The starting design was a nanobody modelled against a largely helical surface of a Lactobacillales cytoplasmic protein, with all three CDRs and a little framework in contact. Every structure here was computed, and each effect on binding was judged from a model's assessment of the interface rather than measured.

Target, possibly one domain of the protein: MKNKNVINYFKQVHADKVEYNKQMARLKELPADYQVVYKEVQKFLWEFTAGDGMDMLPPMLELLDFFEEGATNNIPVLQLVGEDVGSFAENTLHEMQAKTRINELKRKMNERIVKKINN

Starting nanobody: QVQLQESGGGLVQPGGSLRLSCAASGFMINFYVMSWVRQAPGEGREWVSSINDLFNSIYYADSVKGRFTIARDNVKNTLYLLMDSLKSDDTAVYYCARSVTINLEYLSWGQGTQVTVSS

Co-folded model of the target and the binder:
Amino acid sequence: MKNKNVINYFKQVHADKVEYNKQMARLKELPADYQVVYKEVQKFLWEFTAGDGMDMLPPMLELLDFFEEGATNNIPVLQLVGEDVGSFAENTLHEMQAKTRINELKRKMNERIVKKINN
Amino acid sequence: QVQLQESGGGLVQPGGSLRLSCAASGFMINFYVMSWVRQAPGEGREWVSSINDLFNSIYYADSVKGRFTIARDNVKNTLYLLMDSLKSDDTAVYYCARSVTINLEYLSWGQGTQVTVSS
Repeated sequence: MKNKNVINYFKQVHADKVEYNKQMARLKELPADYQVVYKEVQKFLWEFTAGDGMDMLPPMLELLDFFEEGATNNIPVLQLVGEDVGSFAENTLHEMQAKTRINELKRKMNERIVKKINN
Repeated sequence: QVQLQESGGGLVQPGGSLRLSCAASGFMINFYVMSWVRQAPGEGREWVSSINDLFNSIYYADSVKGRFTIARDNVKNTLYLLMDSLKSDDTAVYYCARSVTINLEYLSWGQGTQVTVSS
């Protein structure tokens, strides 16, 4: 069996849509300034990751968690993330990419070791 | 979910050095203010140092200024405290903590790591 399992693909797409809708519902509970900044950061990150197959849902969940903490403490969004939101978004993108690269290198190392030991 | 795990404590002679680590999971440390707080036997908790990556801000208590260095590795999601020129007064359990801003209560704490400075 070398081909992708079509059933597993459809399950993954449905799960991603469900998780996305949950995150958007949580976002709607935040102050309007938070919603604006969140959507702009999401748009920025999506432009850099759409062709790479990077899953944006986990990092956007972490951003949402952070925003919820800020809103609970009545912090204006530009005080929370800084007035240069573009720099905030770029920094977030770089941290995401670095973590993904490290995890990929670890996975490849483990695969090489298993292959060498089992051969 | 959110976890902070300190390590690197131990027994050291006066004038010695230690490096403490705090491995974080369940959140990106670069979003939050990360702090070291210590508690000596029979004492209250004493703030030691904080770092806010978003604003490139680093703070130290006067008692440790010039001897301790706070640092982070966002890729490993790990906070560090490099302690030099250790004194007996530095003997304490050292905790890693996170907060949204420098002047708010801490959201989460680690289990602590013991540092003992004695002859």

Residues are numbered sequentially along each chain, not by an antibody scheme. In CDR1, Phe31 lay against the target's Glu62, Leu63, Phe66, Phe88 and Thr92, flanked by Met28 on target Glu62 and Tyr32 on target Phe66. CDR2 set Leu54 against the same two target phenylalanines and Phe55 against target Gly82. From CDR3, Val100 and Leu107 met target Glu69, and Leu104 met target Asn73. Framework residues Asn74 and Val75 reached the target's Glu95 and Ile102, respectively. Each mutation was compared with the reference, meaning the best design up to that step.

## Step 1: Asp53 to tyrosine

With tyrosine in place of the binder's Asp53, predicted affinity was far lower. The aspartate had sat close to target Glu95, so removing its charge might have relieved a repulsion, but the model could no longer place the nanobody with confidence. Perhaps the ring was too bulky for the site. The starting design remained the reference.

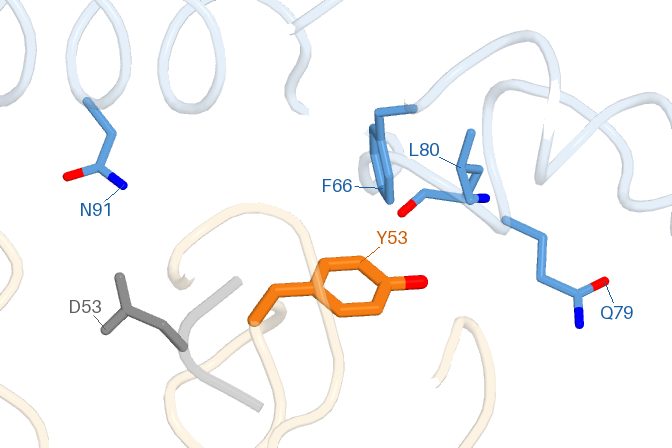
Tyrosine (new, orange) in place of Asp53 (old, gray), laid onto the reference pose near target Phe66, Gln79, Leu80 and Asn91 (blue). Throughout, dashed lines are the polar contacts of just the one model drawn; the text counts only contacts that most of the models share.

## Step 2: Leu107 to glutamate

Glutamate in place of Leu107 was predicted to bind much more weakly and was dropped. The leucine had rested against target Glu69, so the mutation probably brought two negative charges together. No reliable pose emerged to confirm this.

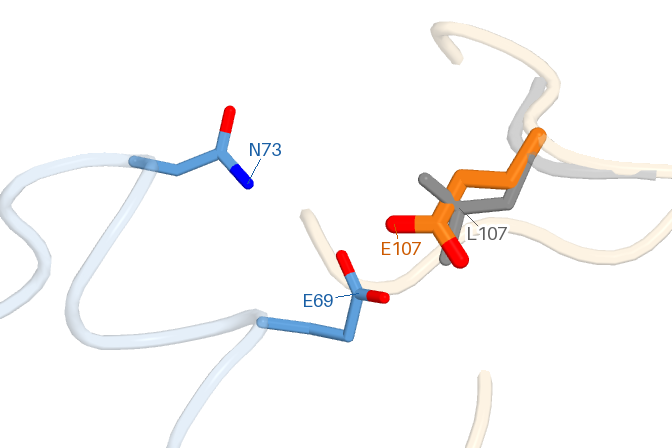
Glutamate in place of Leu107, overlaid on the reference pose beside target Glu69 and Asn73.

## Step 3: Phe31 to methionine

Methionine in place of Phe31 made the nanobody far less likely to bind, by the model, and left its position uncertain. Methionine is hydrophobic, but a flexible chain presumably could not reproduce the fit of a flat ring against target Leu63, Phe66 and Phe88.

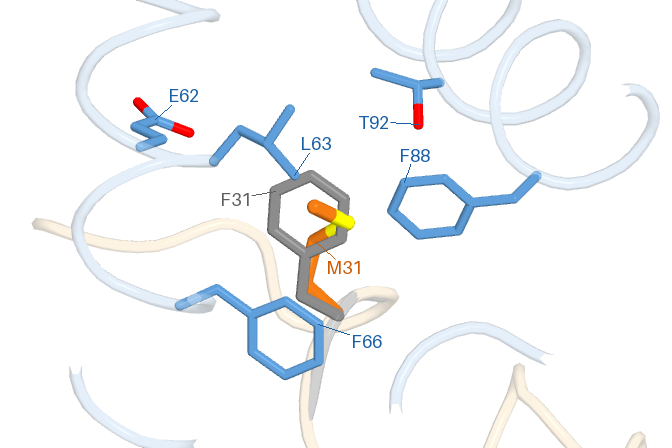
Methionine in place of Phe31, on the reference pose among target Glu62, Leu63, Phe66, Phe88 and Thr92.

## Step 4: Phe55 to threonine

The variant with threonine in place of Phe55 was predicted to bind worse. The ring had covered target Gly82, a loop residue whose lack of a side chain lets a flat group approach the backbone. Threonine was probably too short to do so, although its pose was too uncertain to tell.

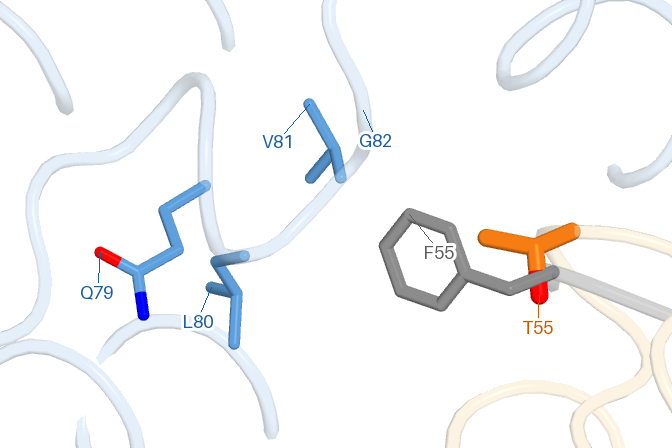
Threonine in place of Phe55, with target Gln79, Leu80, Val81 and Gly82.

## Step 5: Met28 to serine

Serine in place of Met28 lowered predicted affinity sharply. Methionine had lain along target Glu62, whose side chain offers some nonpolar surface below its charged tip. The variant had no dependable pose, possibly because a small polar residue left that surface uncovered.

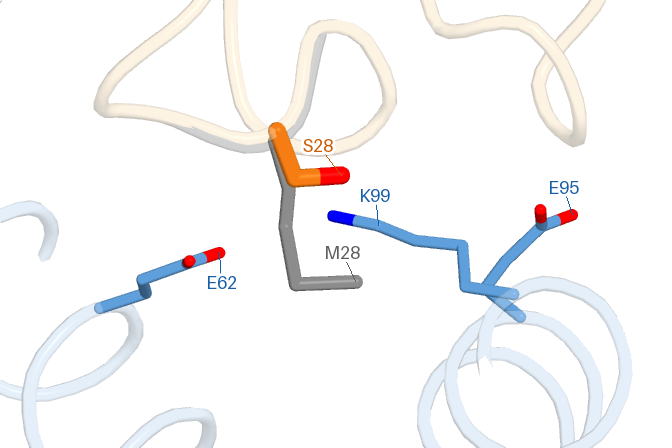
Serine in place of Met28, superposed on the reference pose near target Glu62, Glu95 and Lys99.

## Step 6: Tyr32 to phenylalanine

With phenylalanine in place of Tyr32, the nanobody was predicted to bind far worse. The ring that had touched target Phe66 was retained and only the hydroxyl removed, yet the model lost confidence in the complex. That suggested a polar role for the hydroxyl, which packing alone did not reveal.

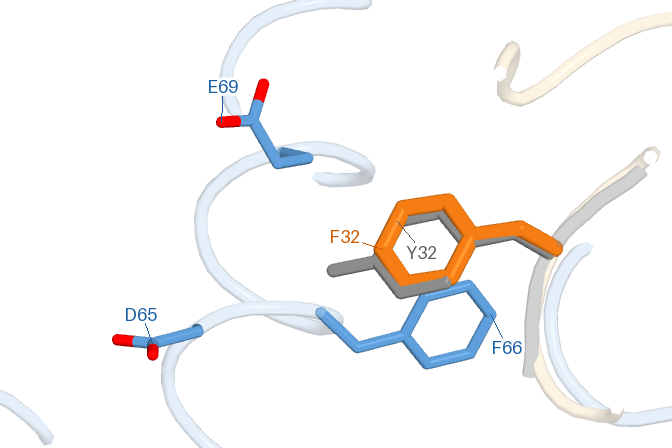
Phenylalanine in place of Tyr32, on the reference pose beside target Asp65, Phe66 and Glu69.

## Step 7: Val100 to lysine

Predicted affinity was much lower with lysine in place of Val100. Valine had sat against target Glu69, which made a salt bridge seem plausible, but no convincing pose resulted. The site may have lacked room for a long, charged side chain.

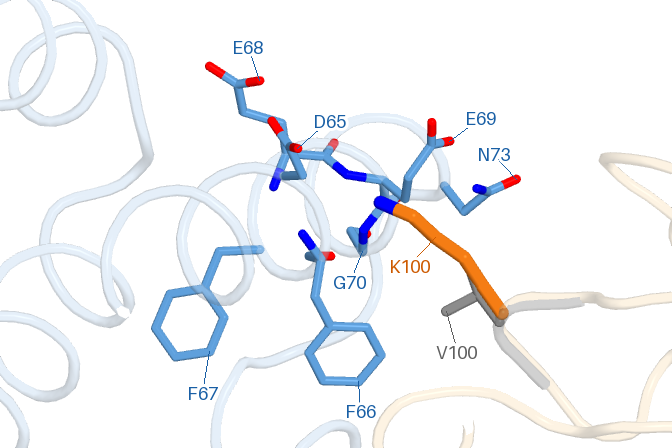
Lysine in place of Val100, laid onto the reference pose near target Phe66, Glu69, Gly70 and Asn73.

## Step 8: Thr101 to isoleucine

Isoleucine in place of Thr101 left the design much less likely to bind, by the model. Threonine had only grazed target Ile75, and a larger hydrophobic group might have filled out the contact. Instead the placement became unreliable, a result that so light a contact did not explain.

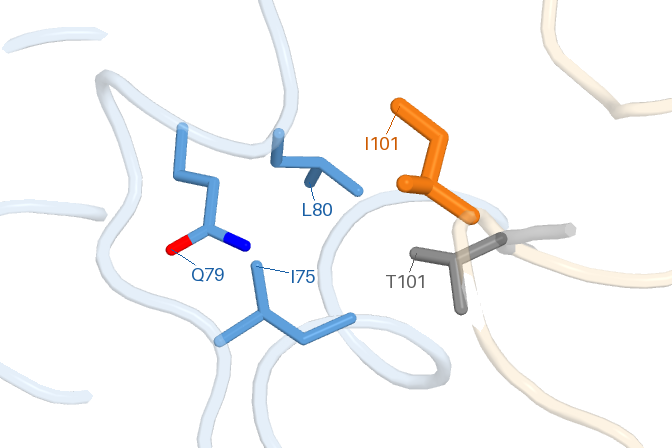
Isoleucine in place of Thr101, on the reference pose with target Ile75, Gln79 and Leu80.

## Step 9: Phe31 to arginine

Arginine in place of Phe31 was predicted to bind far more weakly, and the model settled on no trustworthy arrangement. In the original pose, its charge would probably have been buried against target Leu63, Phe66 and Phe88, a cost that nearby Glu62 apparently could not offset.

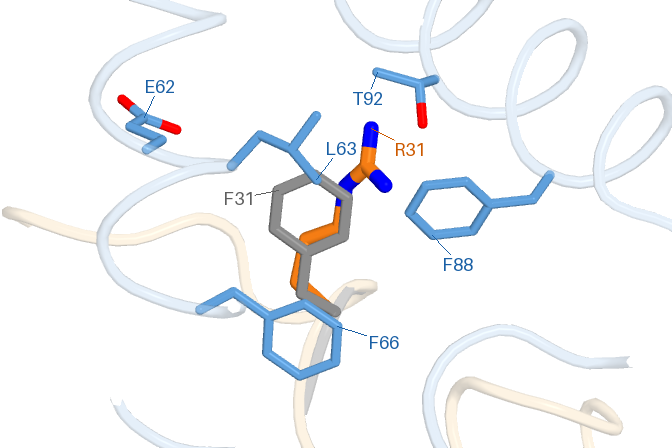
Arginine in place of Phe31, overlaid on the reference pose among target Glu62, Leu63, Phe66 and Phe88.

## Step 10: Phe31 to isoleucine

Putting isoleucine in place of Phe31 gave a far lower predicted affinity and an uncertain pose. Like methionine, it offered nonpolar surface without a ring, which suggested that the patch around target Phe66 and Phe88 required aromatic shape as well as hydrophobicity.

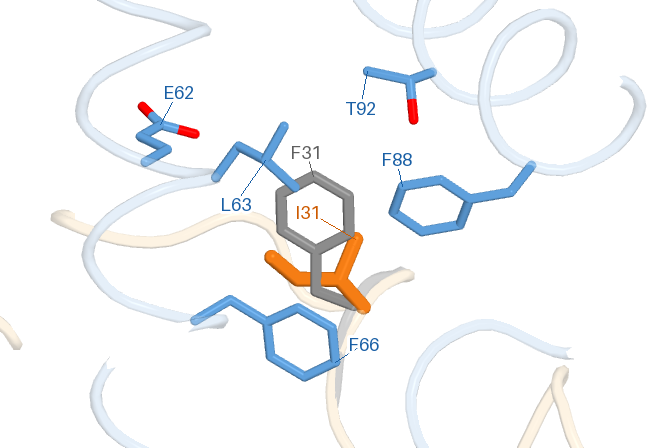
Isoleucine in place of Phe31, on the reference pose facing target Leu63, Phe66, Phe88 and Thr92.

## Step 11: Phe31 to serine

The nanobody with serine in place of Phe31 was predicted to bind much worse. It could not be placed reliably, and so small a side chain would presumably have given up most of the ring's packing against the target's hydrophobic patch. Phe31 stayed.

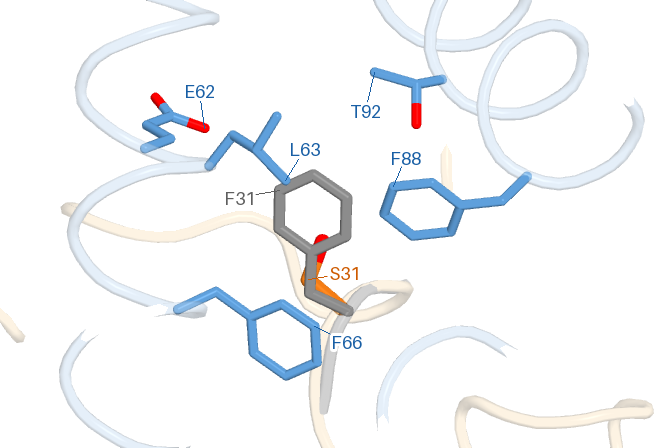
Serine in place of Phe31, superposed on the reference pose with target Leu63, Phe66, Phe88 and Thr92.

## Step 12: Leu107 to aspartate

Aspartate in place of Leu107 brought predicted affinity far below that of the reference. As with glutamate, there was no dependable pose. Both acids replaced a nonpolar contact with a like charge near target Glu69, so lost packing and repulsion could not be separated as causes.

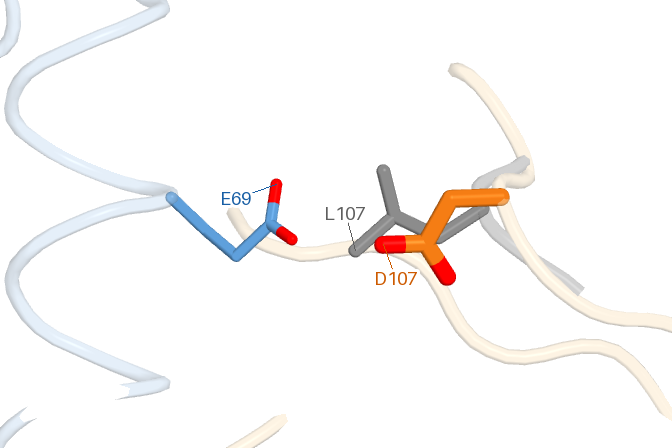
Aspartate in place of Leu107, on the reference pose next to target Glu69.

## Step 13: Val100 to alanine

By the model, alanine in place of Val100 made binding far less likely. Trimming two methyl groups probably cost the contact with target Glu69, though the variant's position was unresolved. Together with lysine, this pointed to a site suited to something of about valine's size.

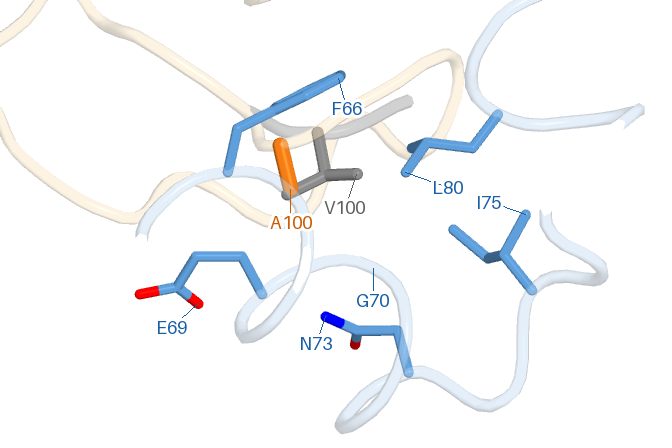
Alanine in place of Val100, laid onto the reference pose near target Phe66, Glu69, Gly70, Ile75 and Leu80.

## Step 14: Phe55 to leucine

With leucine in place of Phe55, the design was predicted to bind more weakly. Whereas the ring had lain on target Gly82, leucine made no consistent contact, so reach or flatness seemed to matter. The starting design was still the reference.

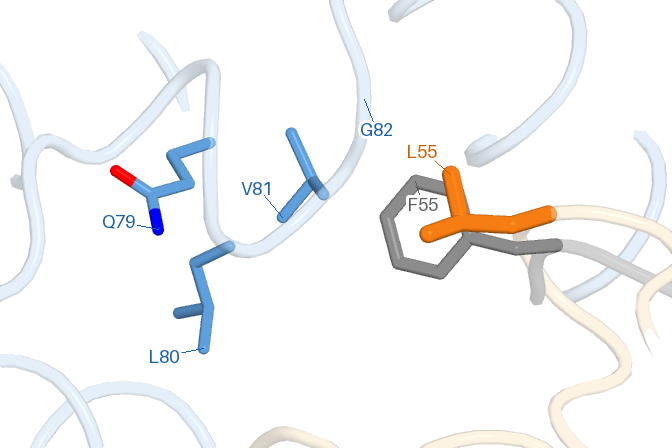
Leucine in place of Phe55, beside target Gln79, Leu80, Val81 and Gly82.

## Step 15: Leu104 to serine

Serine in place of Leu104 was predicted to bind more tightly, and this variant became the reference. Leucine had pressed against target Asn73, which serine only brushed. Elsewhere, the binder's Thr101 now packed against target Ile75, while its Phe31 lost contact with target Glu62. A small polar residue may have suited the asparagine better and allowed CDR3 to settle closer.

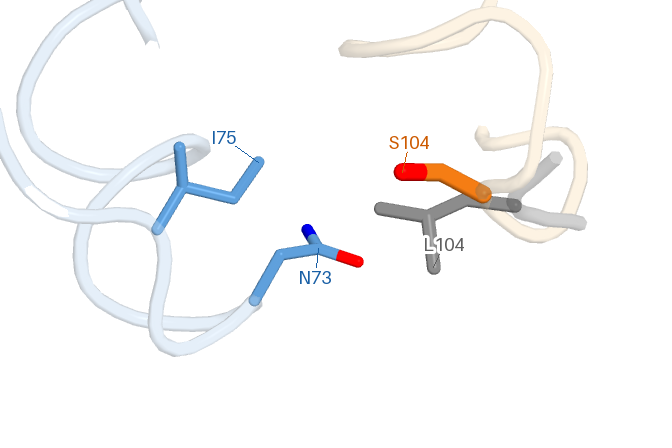
Serine in place of Leu104, with target Asn73 and Ile75.

## Step 16: Asp53 to tyrosine, alongside Ser104

On the new reference, tyrosine in place of Asp53 again gave a far lower predicted affinity. The close approach of like charges at target Glu95 was gone, and the tyrosine lay against target Phe66 and Glu69, hydrogen bonding to the latter. However, the nanobody had adopted a different pose, so these contacts probably came at the expense of the earlier fit. Asp53 was kept.

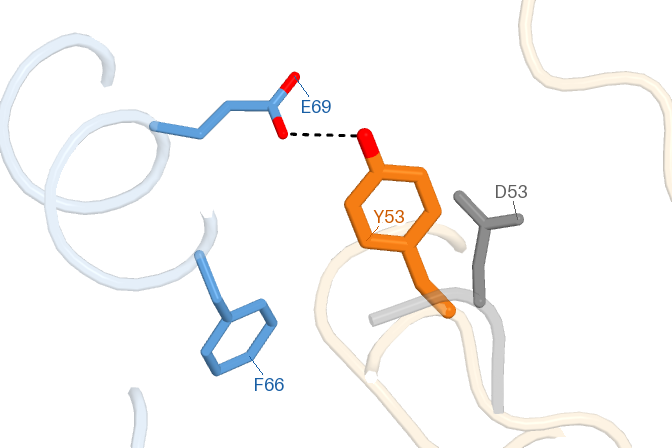
Tyrosine in place of Asp53 near target Phe66 and Glu69, with the old binder laid onto the new pose.

## Step 17: Asn30 to aspartate

The variant carrying aspartate in place of Asn30 was predicted to bind far worse and was set aside. In the reference, the asparagine rested against target Glu95. Aspartate has nearly the same shape, making charge repulsion or the loss of a hydrogen bond donor the likely cause, though no reliable pose was available to check.

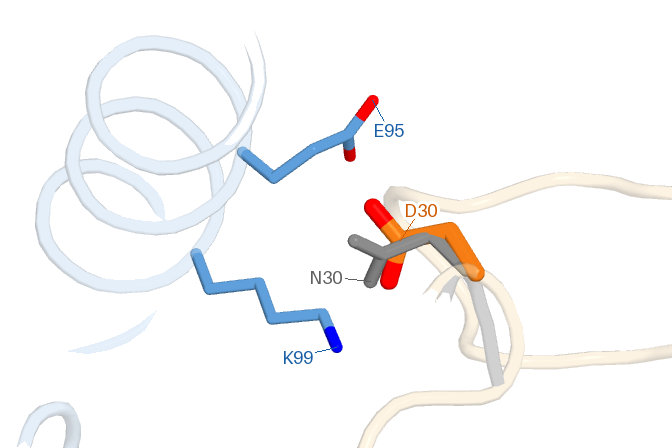
Aspartate in place of Asn30, on the reference pose beside target Glu95 and Lys99.

## Step 18: Ser104 to aspartate

Predicted affinity was lower with aspartate in place of Ser104, so serine stayed. The aspartate skimmed target Asn73, as serine had, and also Ile75, while the binder's Phe31 regained its contact with target Glu62. These contacts did not account for the decline, although an extra negative charge may have been unwelcome on this acidic face.

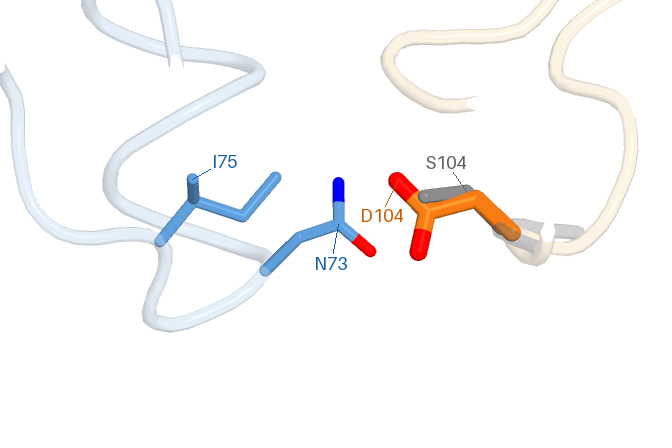
Aspartate in place of Ser104, with target Asn73 and Ile75.

## Step 19: Ile29 to tyrosine

With tyrosine in place of Ile29, the nanobody was predicted to bind better, and the mutation was kept. Isoleucine had made no lasting contact, whereas tyrosine lay against target Pro59, Glu62, Glu95, Met96 and Lys99, with a backbone hydrogen bond to Glu62. Its broad ring plausibly suited the proline, the methionine and the aliphatic stems of the charged residues.

Its neighbours adjusted too. The binder's Met28 gave up packing on target Glu62 and gained a backbone hydrogen bond to target Lys99, and its Asn30 gained hydrogen bonds to target Glu95. Binder Phe31 lost contact with target Thr92, and binder Asp53 was no longer close to target Glu95. The benefit may therefore have come from this rearrangement as well as from the ring itself.

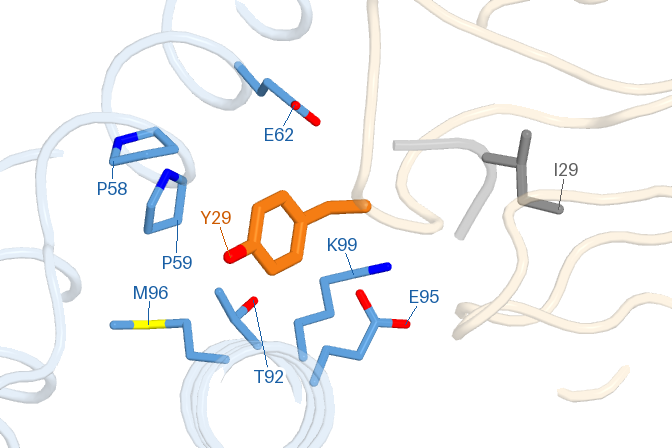
Tyrosine in place of Ile29 among target Pro59, Glu62, Glu95, Met96 and Lys99, with the old binder laid onto the new pose.

## The resulting design

The best design carried serine in place of Leu104 and tyrosine in place of Ile29. Its predicted affinity was far higher than that of the start, although the model was only moderately confident of the interface.

Final nanobody: QVQLQESGGGLVQPGGSLRLSCAASGFMYNFYVMSWVRQAPGEGREWVSSINDLFNSIYYADSVKGRFTIARDNVKNTLYLLMDSLKSDDTAVYYCARSVTINSEYLSWGQGTQVTVSS

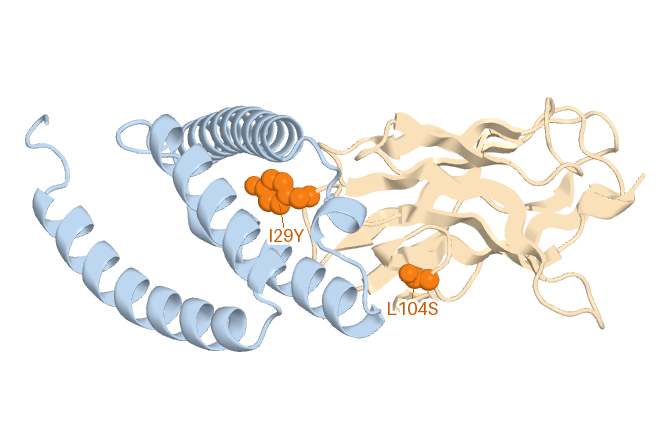
The whole final complex, with the target pale blue, the binder pale orange and the side chains that differ from the start as orange spheres.

## What the predictions favored

The predictions favored an interface built around an aromatic CDR1. The binder's Phe31 covered target Leu63, Phe66 and Phe88, and none of the aliphatic, polar or charged replacements tried could stand in for it. Binder Leu54 shared that patch but was never varied. Tyrosine was preferred at position 29, reaching target Pro59 and Met96, and at position 32, where a hydrogen bond to the backbone of target Phe66 in the final model offered a reason for keeping the hydroxyl.

Around this core, the model preferred a binder with a long methionine at 28, a neutral amide at 30, an aromatic ring at 55, nonpolar valine and leucine at 100 and 107, and a small, uncharged serine at 104. It disfavored acids at 30, 104 and 107 on this glutamate-rich face, yet lysine at 100 showed that an opposite charge was no sure remedy. The other changes to avoid, by these predictions, were added bulk at 53 or 101 and smaller side chains at 28, 31, 55 or 100.